Q: A tryptophan sits among the hydrophobic strand residues of this site on AlkB, an alpha-ketoglutarate-dependent dioxygenase from Gammaproteobacteria. How does an antibody Fv meet that surface?

The target is: MSNFFSCVNRYSQRDPVTNEPWQPIPISFVQLATSAASTAGFDHFIPDACLINRYAVGAAMALHQDKDETDFTQPIVSFSLGLPTTFDFGGVTRDAPKVAIYIEHGDVLVWGGQSRLNYHGVRRVKSGVHPLLGPYRYNLTFRHSQP

The starting Fv is: VH: QVQLVQSGAEVKKPGSSVKVSCKASGGIYSNLVISWVRQAPGQGLEWMGWIRLGNGAANYAQKFQGRVIITADESSNTAYMELNSLKSEDTAVYYCAKNLNLYSGEGISKILFALDIWGQGTMVTVSS VL: DIVLTQTPLSLPVSLGDQASISCRSSQSQDQLLFKIYIHWYLQKPGQSPKLLIYKVSNRFSGVPDRFSGSGSGTDFTLKISRVEAEDLGVYFCSQSLHIISVTFGAGTKLELK

Here is the predicted structure of the unmutated complex.
């Protein structure tokens, strides 16, 4: 079972569940995300949204594109927490060849530029218990969401 | 296969500065991240900072902030480390080293700060 | 700052021995939002360091399988199953916190008895 939780979201001015303004992204998260992006060659990343996804054991995310933004010169920065899984990273078409990337707690992935719109997915989280986070995987995805 | 070749040994007086070069060759080097690490005689390793060759973005270890300037010349694929106000305790071998970047050829980067390829080192001696 | 404590500082061996080198971190590897990665390097006499193991247990390309890394929390170990002459030198552990800092241990000299 997959659940979505946003700790900060700039796609709307208010959390659609609570109708309260979103909390700002903590400065330490902004610093980590911008530093990771710069290391990967994206010096002007402006993270204004942080989407948190929680994956229970057996949860997956089908192959998809991250295309709800308007500025595709901005990269995606993805932090992995908790249980490990395999990340499939393909191309701009659903049928493009994929590379399988093992991702575990503390791993950071960055993609952008010509690969910004590549299809990607998360394979089913296998049974396990992370010592800090229990039987879950979390993903923090930093994006630039504002036009 | 990236190779890193550094400039030759230098002897400096206290209070002066030194600029060590690190030239990348034998690969695709516009997206390389180069770290600088020093080693005093008989001592361990000390990280100083990093630079991205393609655009000159740099980051510094807090200990060296204000004393070190790390730069890049994209046209020559060369990184530079300049250390100012030299003291005798700055006598060391200075290395440049490439940060490991898994999967970069696949259009995605998995960020690690392991140093996979090292230059030969540059001895800097500071004596009066 | 994060401190890495290596033990022993000197490890005398005979060729063919097992060797075990310890690296202890002043902070736990398992942080809530990120992980401190432990890496291992060998510096042979008169040479630059060479990467052996990254992210605790992953052998770098070309590294013989007699080298293995393990550990969790604050305690990490590099093992050499059968020491060869080419393995002599100084071993360093390092840790990285993404792009914030890199710290090295003081080193362990692997040398003949």
């Amino acid at each position: 079972m997959s659940n979505f939780f946003s700790c900060v979201n700039r796609y709307s001015q208010r959390d659609p569940v609570t109708n309260e303004p979103w909390q700002p992204i903590p400065i330490s998260f902004v610093q980590l995300a911008t530093s990771a992006a710069s290391t990967a060659g994206f010096d002007h990343f402006i993270p204004d949204a942080c989407l948190i996804n929680r994956y229970a054991v057996g949860a997956a995310m089908a192959l998809h594109q991250d295309k709800d933004e308007t500025d595709f010169t901005q990269p995606i920065v993805s932090f992995s927490l908790g249980l490990p899984t395999t990340f499939d990273f393909g191309g701009v078409t659903r049928d493009a060849p994929k590379v399988a990337i093992y991702i575990e707690h503390g791993d950071v992935l960055v993609w952008g530029g010509q690969s910004r719109l590549n299809y990607h997915g998360v394979r089913r989280v296998k049974s396990g218990v992370h010592p800090l986070l229990g039987p879950y995987r979390y993903n923090l995805t930093f994006r630039h969401s504002q036009p | 296969q990236v190779q890193l070749v550094q400039s030759g040994a230098e002897v400096k007086k206290p209070g002066s500065s030194v600029k060590v070069s690190c030239k990348a060759s034998g690969g695709i080097y516009s997206n390389l991240v180069i770290s600088w690490v020093r080693q005093a005689p008989g001592q361990g390793l000390e990280w100083m900072g990093w630079i991205r060759l393609g655009n000159g973005a740099a980051n510094y270890a807090q200990k060296f902030q204000g004393r070190v300037i790390i730069t890049a010349d994209e046209s020559s694929n060369t990184a530079y480390m300049e250390l100012n106000s030299l003291k005798s305790e700055d006598t060391a071998v200075y290395y440049c080293a490439k940060n490991l970047n898994l999967y970069s050829g696949e259009g995605i980067s998995k960020i690690l700060f392991a140093l996979d390829i090292w230059g030969q080192g540059t001895m800097v001696t500071v004596s009066s | 700052d994060i401190v890495l404590t290596q033990t022993p500082l000197s490890l005398p061996v005979s060729l063919g021995d097992q060797a075990s080198i310890s690296c202890r971190s002043s902070q736990s590897q398992d942080q809530l939002l990120f992980k401190i990665y432990i890496h291992w390097y060998l510096q042979k006499p008169g040479q630059s360091p060479k990467l052996l193991i990254y992210k605790v247990s992953n052998r770098f390309s070309g590294v013989p399988d007699r080298f293995s890394g393990s550990g969790s929390g604050t305690d990490f170990t590099l093992k050499i199953s059968r020491v060869e002459a080419e393995d002599l030198g100084v071993y360093f552990c390092s840790q990285s916190l993404h792009i914030i800092s890199v710290t090295f241990g003081a080193g362990t000299k692997l040398e003949l008895k």

A: Every structure and binding effect here is predicted by computation, not measured. Binder residues carry HC or LC for heavy or light chain, unlabelled residues are the target's, and numbering is sequential along each chain.

CDR-H3 pairs its backbone with a target strand at V108 and V110, placing HC I108 against that tryptophan, W111. The light chain meets the acidic E104 and D107 and the helical F29 and L32.

Q: What does the first step, HC I108P/HC F113H/LC D30L, do?

A: It is disfavored by the calculation. Proline keeps most of the hydrophobic neighbors of HC I108 but loses F87. HC H113 only grazes T39, where phenylalanine rested, and LC L30 leaves L132. Poorer packing is a plausible cause, though no single change can be blamed.

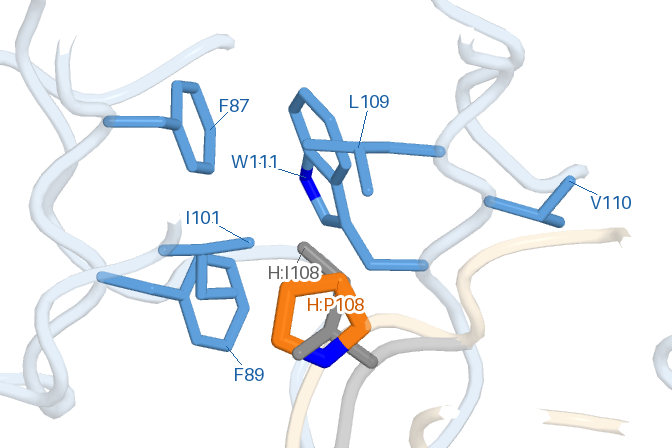
HC I108P beside F87, F89, I101 and W111, with the old side chain gray, the new one orange and target residues blue. Throughout, dashed lines are the polar contacts of just the one model drawn; the discussion ignores those that don't recur across predictions.

Q: And LC K55Q?

A: The predicted effect is neutral, so lysine stays. Its salt bridges to E104 and D107 give way to a hydrogen bond with D107. That bond, with some shifted CDR-L1 contacts, may compensate for the charge.

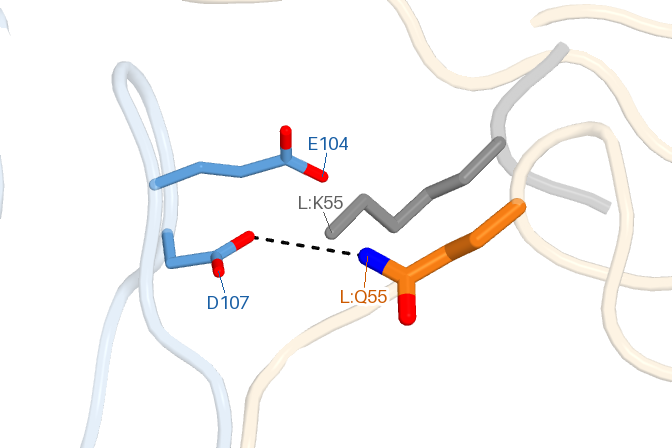
LC K55Q near E104 and D107.

Q: How about HC S109A/LC K35R?

A: The pair outperforms in silico and enters the working design. HC A109 keeps the backbone hydrogen bond to V110, which needs no serine hydroxyl. LC R35 still lies against H105 and adds a salt bridge to E104. Arginine's reach may explain the gain, but neither change is tested alone.

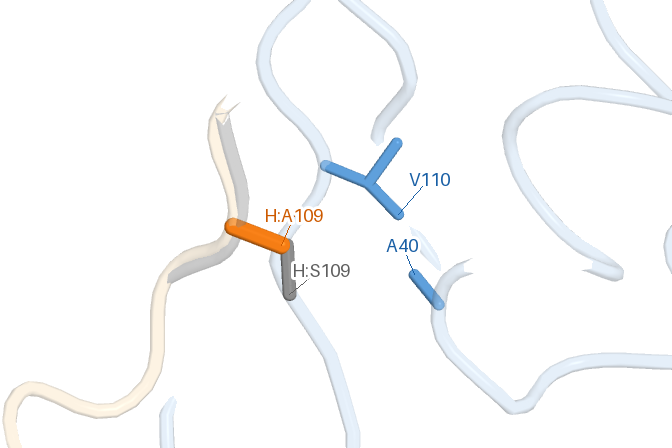
HC S109A with A40 and V110.

Q: What comes of LC L32Q/LC H98W/LC I99M?

A: The modelled interaction gets weaker. In CDR-L3, tryptophan keeps histidine's contact with L32 and adds F79, L81 and G106, while methionine retains S35 and A36. LC Q32 is as marginal as the leucine was. Elsewhere, LC L33 loses F29 and HC F113 loses T39, so the added bulk may unsettle existing packing.

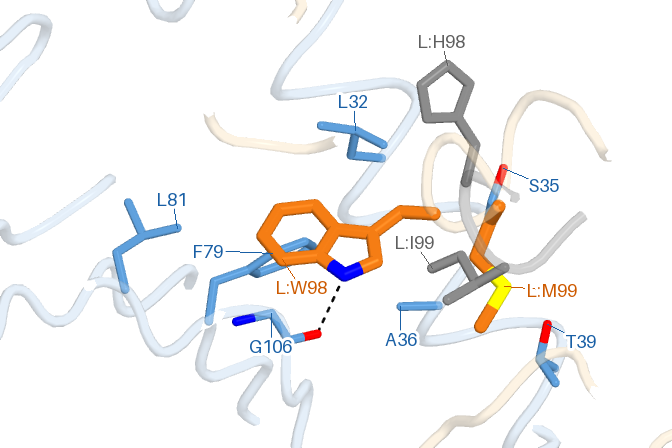
LC H98W/LC I99M amid L32, S35, A36, F79, L81 and G106.

Q: What about HC Y103E alone?

A: Its predicted effect is negative. The CDR-H3 tyrosine covers V99 and I101, whereas glutamate finds no lasting partner. A carboxylate probably suits this nonpolar strand surface poorly.

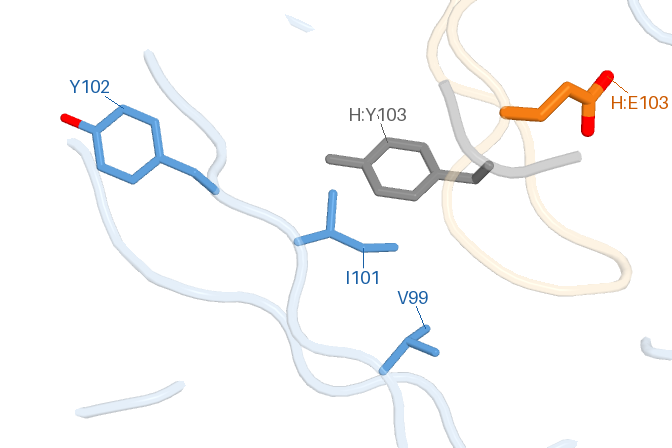
HC Y103E by V99, I101 and Y102.

Q: And HC Y103N/HC A114V/LC D30L?

A: This step underperforms in silico. Asparagine also gives up V99 and I101, consistent with that patch preferring a hydrophobic partner. However, LC L30 loses L132 too, so the cause is not isolated. HC position 114 has no stable target contact with either residue.

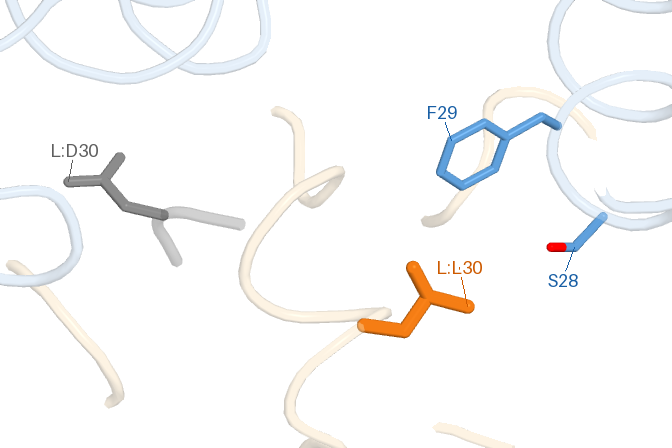
LC D30L near S28 and F29, with the old binder overlaid on the new pose.

Q: What happens with HC K110L?

A: The modelled interaction gets stronger, and leucine joins the working design. This CDR-H3 position loses a salt bridge to D107 and a hydrogen bond to the Y102 backbone, yet still nestles against D107 and L109. Perhaps those bonds do not repay the cost of stripping water from lysine, especially as the light chain already engages D107.

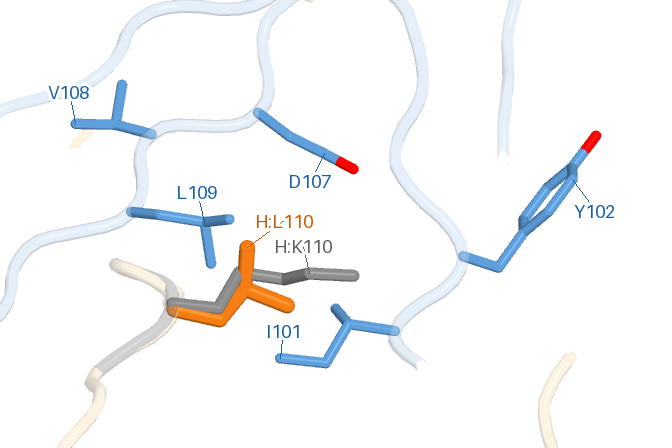
HC K110L alongside Y102, D107 and L109.

Q: Does HC N55S/HC A109L make a difference?

A: The calculation rates it about level, and it is not kept. Serine preserves the CDR-H2 hydrogen bond to D43. Leucine maintains the backbone pairing with V110 and reaches A40, with no net benefit for the pair.

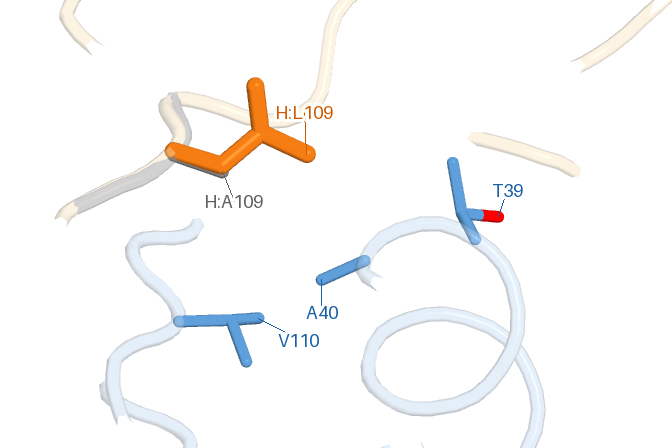
HC A109L next to T39, A40 and V110.

Q: How does HC G107A/LC D30P/LC Y37V fare?

A: The modelled interaction is about the same, so the working design stands. Alanine retains glycine's backbone bond to S115, and proline gives up only glancing contacts. Valine loses tyrosine's hydrogen bonds to G106 and D107, which suggests they are dispensable or offset here.

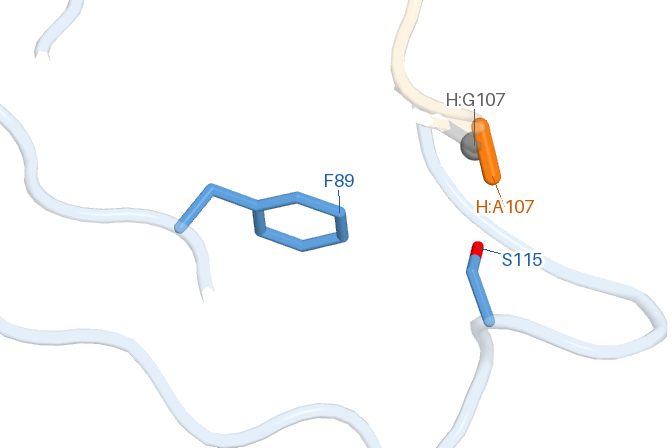
HC G107A with F89 and S115.

Q: And HC V33L/HC S104P/LC I100P?

A: The calculation favors it, and all three changes carry forward. HC L33 skims T39 as valine did, HC P104 stays off the target, and LC P100 newly brushes S35 and T39. These contacts explain little. The prolines might steady their loops, and HC I111 does gain contact with A36.

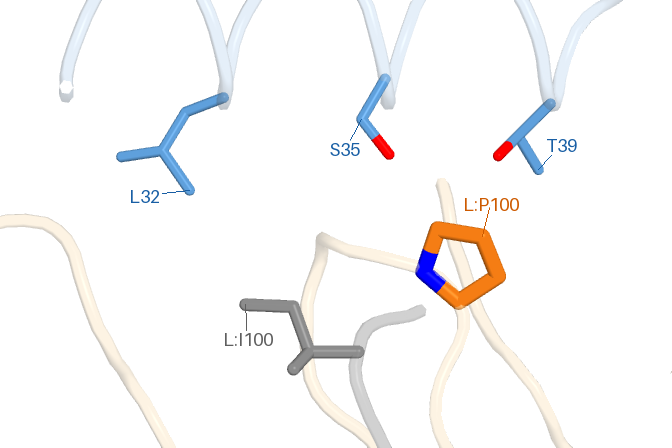
LC I100P near L32, S35 and T39.

Q: What does HC R52L/HC Y103I give?

A: It performs about equally in silico and is set aside. HC L52 rests on T39, replacing arginine's hydrogen bond to that backbone and its contacts with A40 and G41. HC I103 loses V99 but holds I101, perhaps preserving enough nonpolar cover.

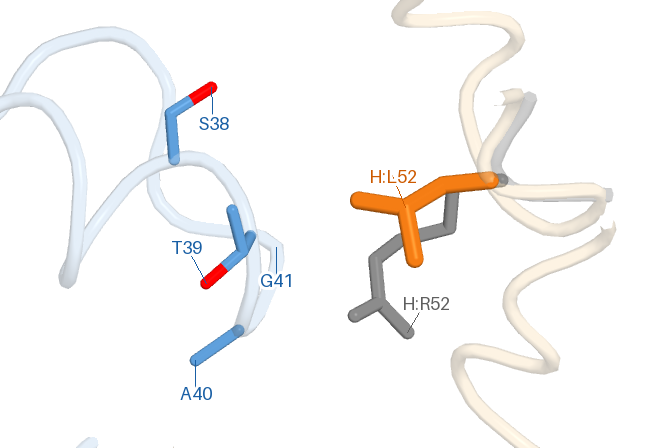
HC R52L beside S38, T39, A40 and G41.

Q: What about HC G107I/HC I108V/HC I111L?

A: The modelled interaction gets much weaker. The shorter HC V108 loses F87, while HC I107 adds contact with F89 and HC L111 keeps isoleucine's partners. LC L33 also slips from L32 and L81. The size of the drop suggests that exact shape matters along CDR-H3, though each change's share is unknown.

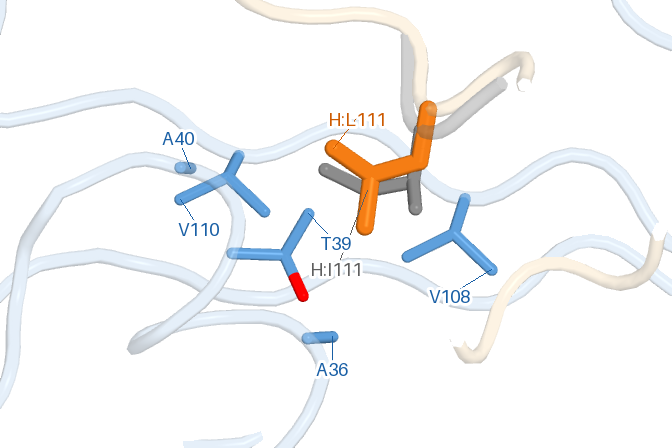
HC I111L among A36, T39, V108 and V110.

Q: And HC I111K/LC R35Y/LC P100T?

A: The predicted effect is strongly negative. Lysine keeps the backbone pairing and hydrogen-bonds to T39, but abandons packing against A36, V108 and V110. LC Y35 loses the E104 salt bridge, and LC T100 only grazes S35. A charge at a hydrophobic position is a likely contributor, alongside the lost bridge.

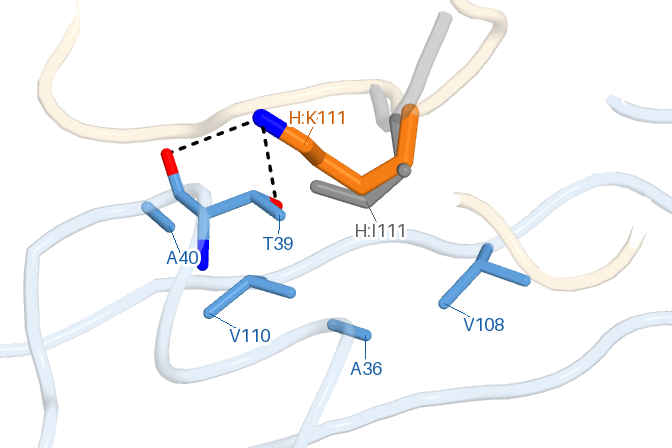
HC I111K with A36, T39, V108 and V110.

Q: How does HC G107V/LC L33I turn out?

A: It underperforms in silico. Valine keeps the backbone bond to S115 and leans against that residue, while LC I33 trades F29 for F79. Both changes put a branch beside the backbone, which either loop may accommodate poorly.

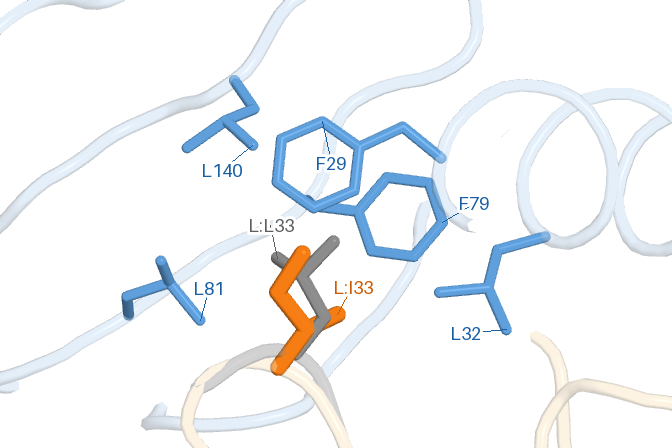
LC L33I amid F29, L32, F79 and L81.

Q: What follows from HC Y103M/HC F113T?

A: The calculation disfavors it. Methionine holds I101 but not V99, and threonine loses phenylalanine's contact with T39. Isoleucine at HC 103 sheds V99 in a neutral step, which casts suspicion on HC F113T without isolating it.

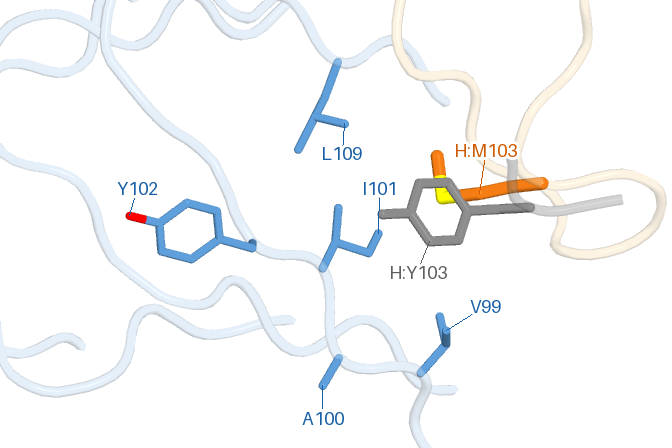
HC Y103M near V99, I101 and L109.

Q: Which design comes out best overall?

A: The working design carrying HC V33L/HC S104P/HC S109A/HC K110L and LC K35R/LC I100P, which far outperforms the start in silico.

Its sequence is: VH: QVQLVQSGAEVKKPGSSVKVSCKASGGIYSNLLISWVRQAPGQGLEWMGWIRLGNGAANYAQKFQGRVIITADESSNTAYMELNSLKSEDTAVYYCAKNLNLYPGEGIALILFALDIWGQGTMVTVSS VL: DIVLTQTPLSLPVSLGDQASISCRSSQSQDQLLFRIYIHWYLQKPGQSPKLLIYKVSNRFSGVPDRFSGSGSGTDFTLKISRVEAEDLGVYFCSQSLHIPSVTFGAGTKLELK

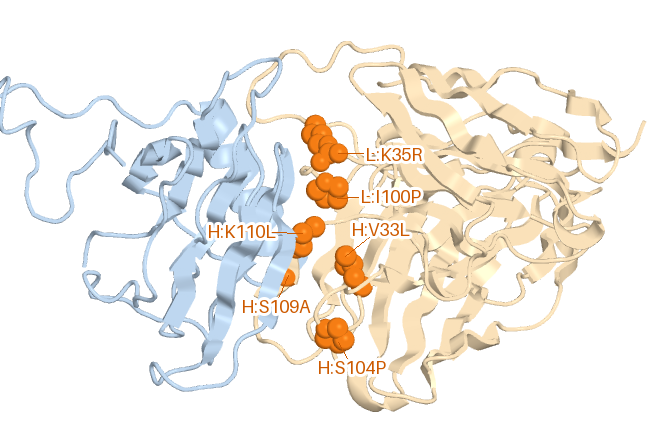
The final complex, with the target pale blue, the binder pale orange and side chains that differ from the start as orange spheres.

Q: So what does this target want from a binder?

A: The predictions favor a hydrophobic CDR-H3 whose backbone pairs with V108 and V110. Isoleucine at HC 108 meets the cluster around F87 and W111, and isoleucine at HC 111 sits between helix and strand. Leucine over lysine at HC 110 is the one gain traced to a single change. HC 103 appears to need an aromatic or aliphatic side chain over I101.

With less certainty, since these changes come in groups, the predictions favor a small residue at HC 107, phenylalanine at HC 113 against T39, leucine at LC 33 against F29, arginine at LC 35 toward E104, and prolines at HC 104 and LC 100. They argue against charged or small polar side chains on the hydrophobic patches, shortening HC I108, and adding bulk merely to make more contacts.